User: The target is a transcription regulator PadR N-terminal domain-containing protein from Alphaproteobacteria.

Target sequence: MHRHHNWKAHREHRGRGPFGGGFGGGEHWGGRGRHGGGPRIGRLLEHGDLRFVILALLKDKPSHGYELIRALEERTGGSYRPSPGVIYPTLSLLEDEGFARQTGAEGGRKAYEITETGLEALERNKPAVDAVFARLNEAAESSPRSSPRVARAMQNLGMALKLKLSGERPSEAQVDAIVAAIDEAVAKIEKA

Starting binder sequence: SDRKEEIRARFEAMLEEARRRGVDPDVIDDMESFFEDALDNAEDDGELDDAFFDAYDMFLSAAQ

In silico complex, binder last:
Amino acid sequence: MHRHHNWKAHREHRGRGPFGGGFGGGEHWGGRGRHGGGPRIGRLLEHGDLRFVILALLKDKPSHGYELIRALEERTGGSYRPSPGVIYPTLSLLEDEGFARQTGAEGGRKAYEITETGLEALERNKPAVDAVFARLNEAAESSPRSSPRVARAMQNLGMALKLKLSGERPSEAQVDAIVAAIDEAVAKIEKA
Amino acid sequence: SDRKEEIRARFEAMLEEARRRGVDPDVIDDMESFFEDALDNAEDDGELDDAFFDAYDMFLSAAQ
């Protein structure tokens, strides 16, 4: 019995946020973790492409989902950092297909390894896999020299605002506190 | 650290809310697995914040 429930729920409604394309996927503030990223690399990592990338990384070594995110960020020079909301459903799909399996689940942490069937899938699809990695390498070489850490901090600010403002209407005091915090950050940035 | 304990407390509150909203238990498990790995590997306060907001993005995606 295959349970893709979280996969469908995660993907069907991940469109754009109120900021045109949202903060969770490769938008204009820097790399994103959605199927959209920077201009070319974001469109590169749709379902099929990401499957092959993950399998290739697992072929190199068994990995936790977090380690796969870090490996992709490092490999692309920071231009692409997939969200866990993209990685984990893809790992679940690979498990259902028999291409990956969990290992070492102690402590509530899931590690994954490629199976023999997964290795065969990589071999059968070698041209597509090579093409995906060629695009990832190209993105890493043309990555802007801006700080990925600054881009990430901006994403977190956006998410914090979304969290605070998406519920009940904020009070005037809450609005004042938010504005003051942002003004303080601006002042500190100008002195940096 | 105090920051790490604060972020963990915020995450636990997020999980409680996700459970109240009926988020798929498989998604809850994924959020926990990711968060614990990210928290264990965090080298500064920025990476602690990253862990929290990445988990929050998982929650938002699942809470539709």

The structures and binding effects discussed here are all predicted rather than measured.

Round 1 makes S33R/A38L/D40E/D54N in the binder. What happens?

Reply: In the second helix, Ser33 hydrogen-bonds to the backbone of target Lys110, Ala38 rests on target Tyr66, and Asp40 pairs with target Arg109. In the third, Asp54 pairs with target Arg81 and Arg152 and touches Pro84. The variant is a far poorer predicted binder, with no reliable placement on the target. Crowding by Leu38 or charge repulsion at Arg33 could contribute. The starting design remains the reference.

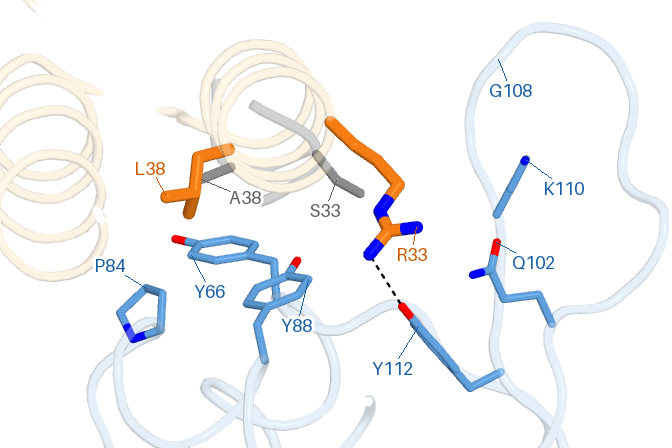
S33R and A38L near target Tyr66, Tyr88 and Lys110, with old side chains gray, new ones orange and target residues blue. These views use one predicted model apiece and draw its polar contacts as dashes; the description keeps to bonds found in a majority of the models.

User: What does D49G do in round 2?

Reply: Asp49, in the third helix, only grazes target Asn156. Predicted binding is weaker, so the reference stays. Glycine grazes the same residue, but the binder shifts, losing salt bridges to target Arg149 and Arg152 and packing against Tyr88. Glycine's flexibility may loosen the helix.

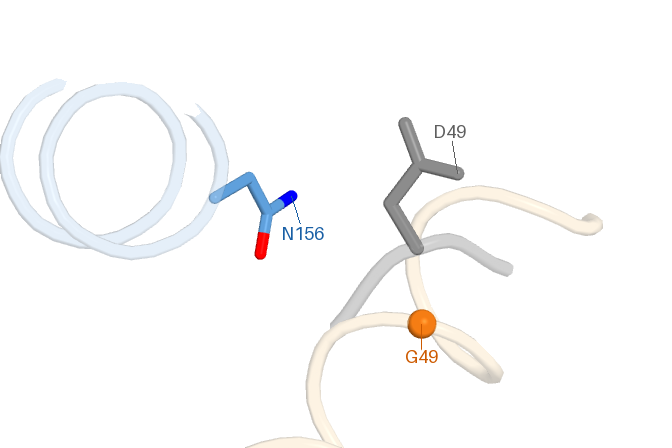
D49G beside target Asn156.

User: And D37M in round 3?

Reply: Asp37, in the second helix, lies against target His64, Tyr66 and Arg109, forming a salt bridge with the arginine. The substitution is predicted to boost binding and enters the reference. Methionine gives up that bridge but touches all these residues plus Glu67. Binder Glu36 now pairs with Arg109, and binder Ser33 hydrogen-bonds to target Gly108. A flexible, nonpolar chain probably suits this partly aromatic patch while a neighbor supplies the charge.

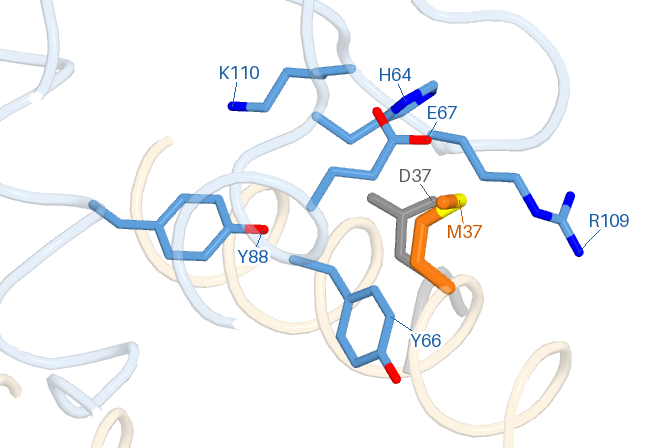
D37M with target His64, Tyr66, Glu67 and Arg109.

User: Round 4 tries M37N/N41A/Y56K/D57E. How does it fare?

Reply: Besides Met37, this replaces Asn41, which touches target Tyr66, and third-helix Tyr56 and Asp57. Both of those touch target Met159, and Tyr56 also meets Leu163. The set is predicted to be strongly deleterious and is dropped. The binder shifts: Asn37 hydrogen-bonds to target Arg109 but loses Glu67, Ala41 keeps Tyr66, Lys56 finds no lasting partner, and Glu57 bonds to the target's Gly85 backbone. Reduced nonpolar packing is a plausible cause.

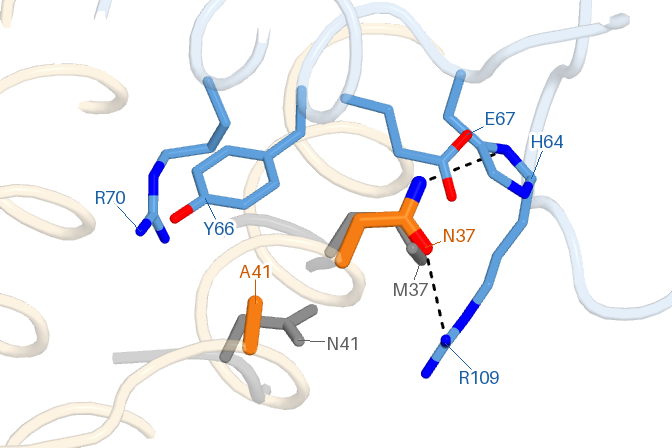
M37N and N41A near target His64, Tyr66, Glu67 and Arg109.

User: What about M37F in round 5?

Reply: Met37 sits against target His64, Tyr66, Glu67 and Arg109. The phenylalanine variant is a poorer predicted binder, so methionine stays. The ring reaches the same residues, but the binder moves and its Ser33 loses a backbone hydrogen bond to target Gly108. A rigid ring may fit less easily than a pliable chain.

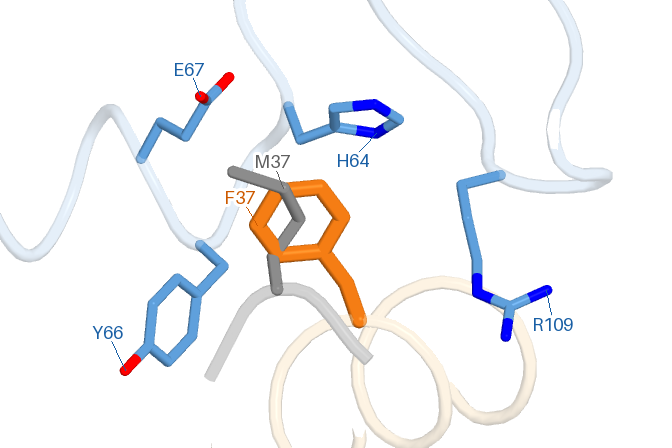
M37F among target His64, Tyr66, Glu67 and Arg109.

User: Round 6 brings E32M/F53T. What follows?

Reply: Glu32, in the second helix, skims target Gly108, while Phe53, in the third, covers target Asn156, Met159 and Ala160. The pair is predicted to be neutral and is not adopted. Met32 stays peripheral. Thr53 keeps Met159 and hydrogen-bonds to Asn156, perhaps offsetting lost packing, including other binder contacts with target Lys162 and Leu163.

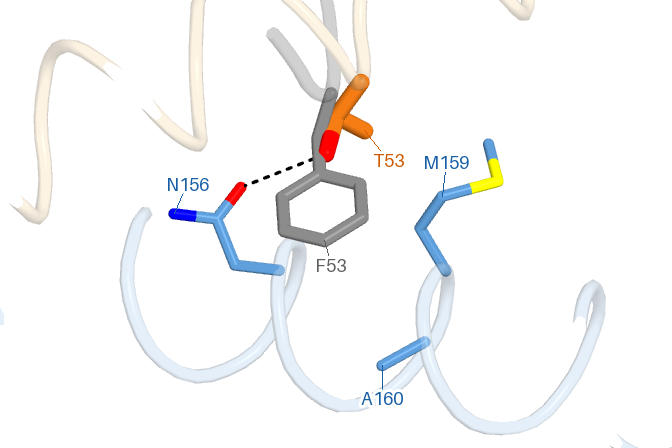
F53T facing target Asn156, Met159 and Ala160.

User: How does D26K/S61Q do in round 7?

Reply: Asp26, early in the second helix, brushes target Lys110, and Ser61, late in the third, has no consistent partner. Predicted binding is stronger, and both substitutions join the reference. Lys26 lightly touches target Ser92 and Lys110, while Gln61 rests on target Gly85. The longer chains may extend the interface's edges, though these modest contacts do not show which matters.

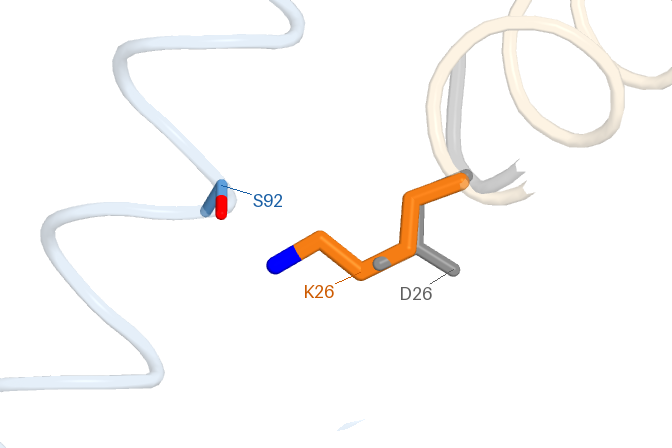
D26K near target Ser92.

User: Round 8 combines E36Y/M37S/F53L/Y56H. What is the result?

Reply: Glu36 pairs with target Arg109, Met37 covers the neighboring His64 and Tyr66 patch, and Phe53 and Tyr56 flank target Met159. The combination is predicted to diminish binding sharply and is discarded. In a shifted pose, Tyr36 touches Arg109 without a salt bridge, and Ser37 keeps only Tyr66. Leu53 meets target Met159 and Leu163, and His56 just Leu163. Thinner packing along both helices probably contributes.

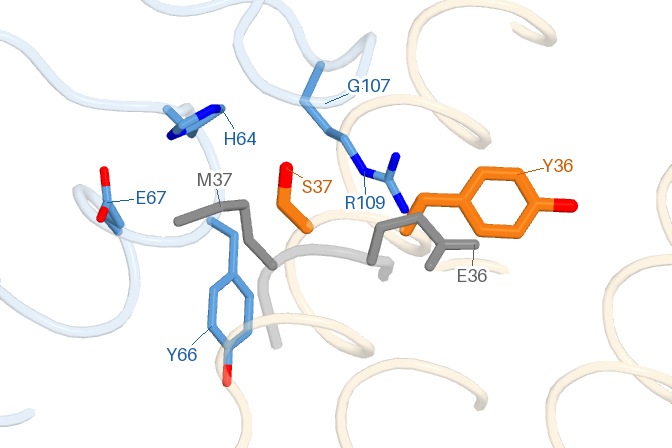
M37S and E36Y with target His64, Tyr66, Glu67 and Arg109.

User: And E36M/L60E in round 9?

Reply: Glu36 has its salt bridge to target Arg109, and third-helix Leu60 leans on target Lys162. The pair is predicted to be tolerated, without a gain, so the reference holds. The binder shifts, with Met36 still against Arg109 and Glu60 just skimming target Gly26. Neither the bridge nor the leucine contact seems essential.

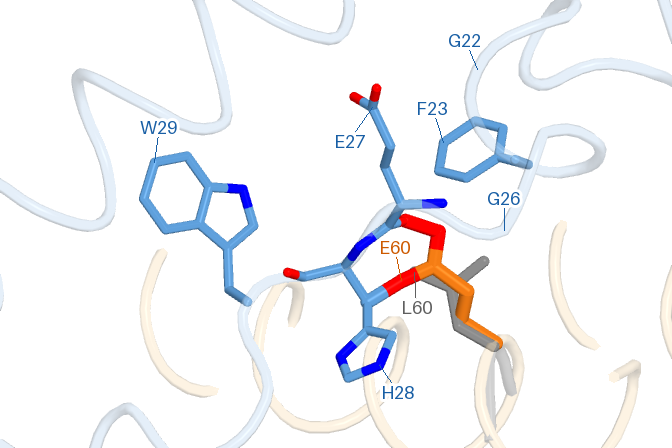
L60E near target Gly26, Glu27 and Trp29, with the old binder overlaid on the new pose.

User: What comes of D30G/F53M in round 10?

Reply: Asp30, in the second helix, touches target Tyr88 and pairs with Lys110, while Phe53 spans target Asn156, Met159 and Ala160. Predicted binding is much weaker, and neither is kept. Gly30 loses the salt bridge and scarcely reaches Tyr88, and Met53 retains only Met159. Since the Thr53 variant held up, suspicion leans toward the glycine, which may also destabilize its helix.

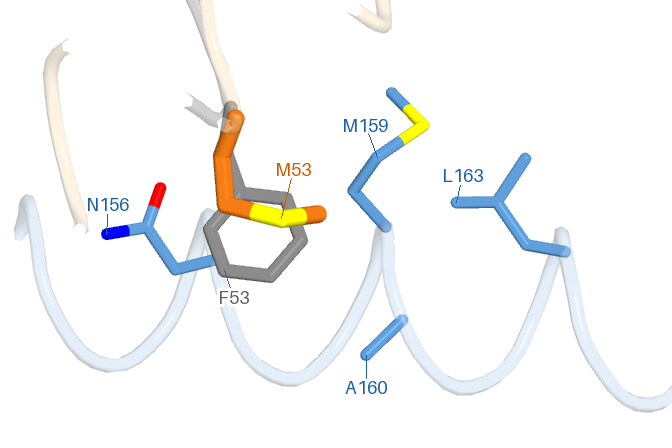
F53M with target Asn156, Met159, Ala160 and Leu163.

User: Round 11 tries K26L/A38L/D50A/F53Q. What happens?

Reply: Lys26 brushes target Ser92 and Lys110, and Ala38 rests on target Tyr66. Third-helix Asp50 pairs with target Arg152 and hydrogen-bonds to Asn156, which Phe53 also touches. The set is predicted to be severely damaging and is dropped. No dependable pose emerges. Round 1 shared A38L and this result, hinting at limited room beside Tyr66, though leucine is never tested alone.

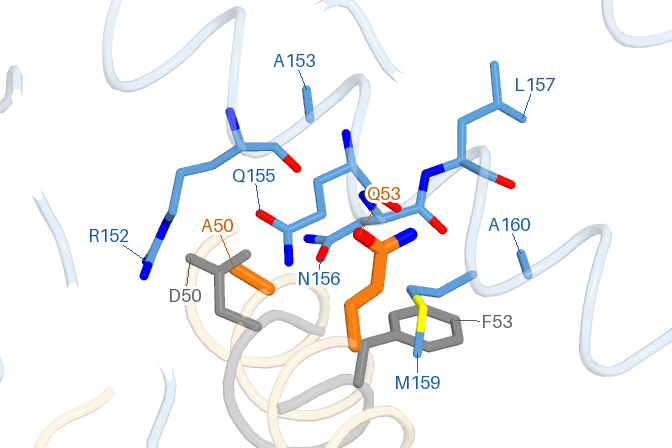
F53Q and D50A near target Arg152, Asn156 and Met159, with the variant overlaid on the earlier design's pose.

User: What about D30Y/E36D/M37T/A63W in round 12?

Reply: Asp30 and Glu36 pair with target Lys110 and Arg109 respectively, Met37 lies by target Tyr66, and Ala63, near the binder's end, has no regular contact. This is a much poorer predicted binder, leaving the reference unchanged. The pose moves and both salt bridges vanish. Tyr30 touches target Tyr88 and Pro89, Asp36 still meets Arg109, Thr37 keeps only target His64 and Tyr66, and Trp63 stays unengaged. Lost charge pairing and reach may add up.

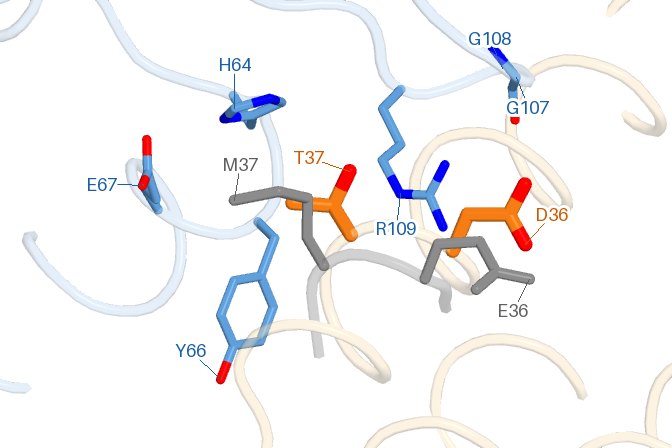
M37T and E36D near target His64, Tyr66 and Arg109.

User: How does N41V/D49G fare in round 13?

Reply: Asn41 touches target Tyr66, and Asp49 grazes target Asn156. The pair is predicted to be deleterious and is not retained. Val41 keeps Tyr66 and its backbone bonds to target Arg70, while Gly49 loses contact. The binder shifts, exchanging some salt bridges for others. D49G alone also lowered predicted binding, so valine need not be responsible.

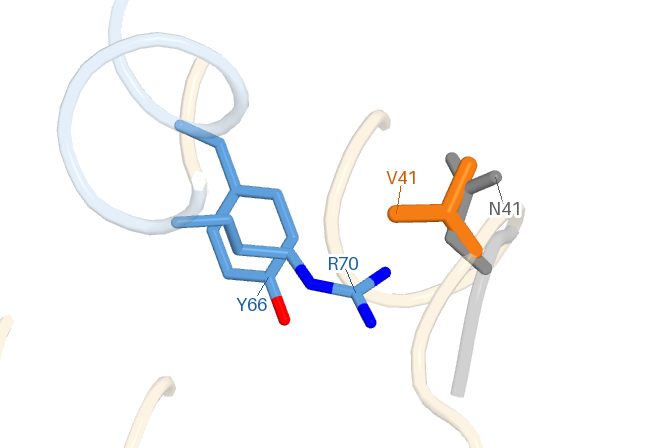
N41V beside target Tyr66 and Arg70.

User: Round 14 makes S33D/D50F/D54E/Y56K. What is the outcome?

Reply: Ser33 bonds to the backbone of target Gly108 and Lys110, and Asp50 engages target Arg152 and Asn156. Asp54 meets target Arg81 and Pro84, and Tyr56 covers target Met159 and Leu163. The set is predicted to be advantageous and becomes the reference.

In an adjusted pose, Asp33 hydrogen-bonds to target His64, Tyr88 and the Lys110 backbone. Phe50 trades a salt bridge for broad packing on target Arg81, Arg152, Gln155, Asn156 and Met159. Glu54 preserves the aspartate's contacts, and Lys56 keeps Leu163. The added hydrogen bonds and aromatic surface are plausible contributors, but no substitution can be credited individually.

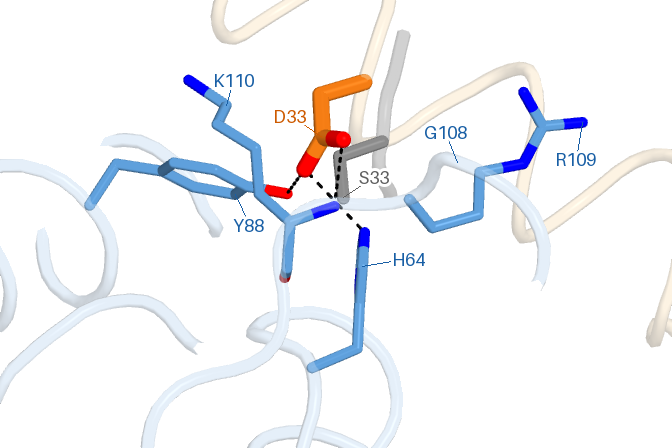
S33D with target His64, Tyr88 and Lys110.

User: And E43M in round 15?

Reply: Glu43, in the loop between the second and third helices, now pairs with target Arg70. Predicted binding is essentially unchanged, and glutamate stays. Methionine hardly reaches Arg70, suggesting that this salt bridge contributes little.

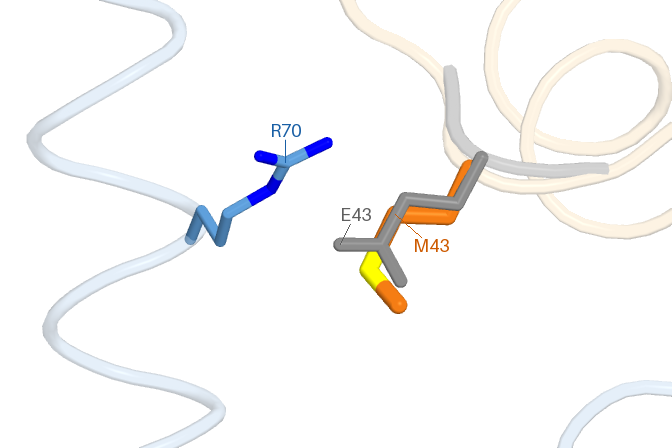
E43M beside target Arg70.

User: What does N41P/D57E do in round 16?

Reply: In the reference, the Asn41 backbone bonds to target Arg70, while Asp57 pairs with target Lys162 and touches Leu163. The pair is predicted to diminish binding greatly and is dropped. Pro41 loses the bond and only brushes target Tyr66, and Glu57 keeps Lys162 but trades Leu163 for Met159. Binder Phe50 also slips off target Arg152 and Gln155. Proline may distort the helix end, although D57E also featured in round 4's predicted decline.

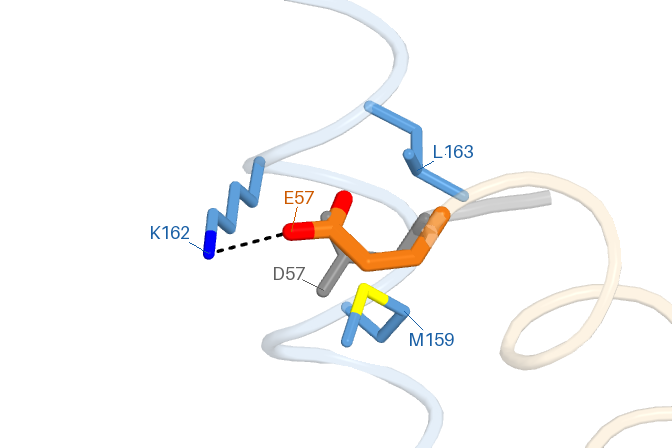
D57E with target Met159, Lys162 and Leu163.

User: Which design is best overall?

Reply: The round 14 design, carrying D26K/S33D/D37M/D50F/D54E/Y56K/S61Q, is a far better predicted binder than the start, with a confidently modelled interface.

Its sequence: SDRKEEIRARFEAMLEEARRRGVDPKVIDDMEDFFEMALDNAEDDGELDFAFFEAKDMFLQAAQ

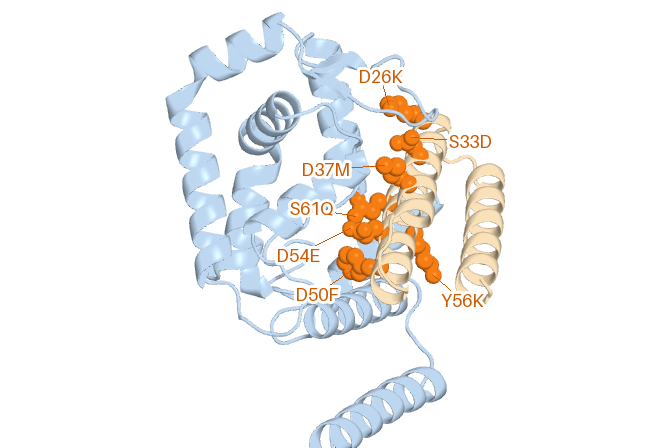
The whole complex, with the target pale blue, the binder pale orange and side chains that differ from the start as orange spheres.

User: What does this target want from a binder?

Reply: The predictions favor two helices combining nonpolar packing with acidic side chains. On the binder's second helix, flexible Met37 has the clearest support, outperforming aspartate and phenylalanine against target His64, Tyr66, Glu67 and Arg109. Phe34, never varied, covers target Tyr66, Ile69, Pro84 and Tyr88, with small Ala38 nearby. Binder Asp29, Asp30 and Asp40 pair with target Lys110 or Arg109, while Asp33 supplies hydrogen bonds.

On the third helix, the favored design spreads Phe50 and Phe53 over the target's Asn156 and Met159 surface, though threonine appears tolerated at 53. Acidic Glu54 and Asp57 meet target Arg81 and Lys162. The salt bridges from binder positions 36 and 43 look dispensable.

The predictions argue against glycine at binder position 49 and phenylalanine at 37. Less certainly, because these came in combinations, they disfavor short polar residues at 37, leucine at 38, proline at 41, glutamate at 57 and removal of Asp30.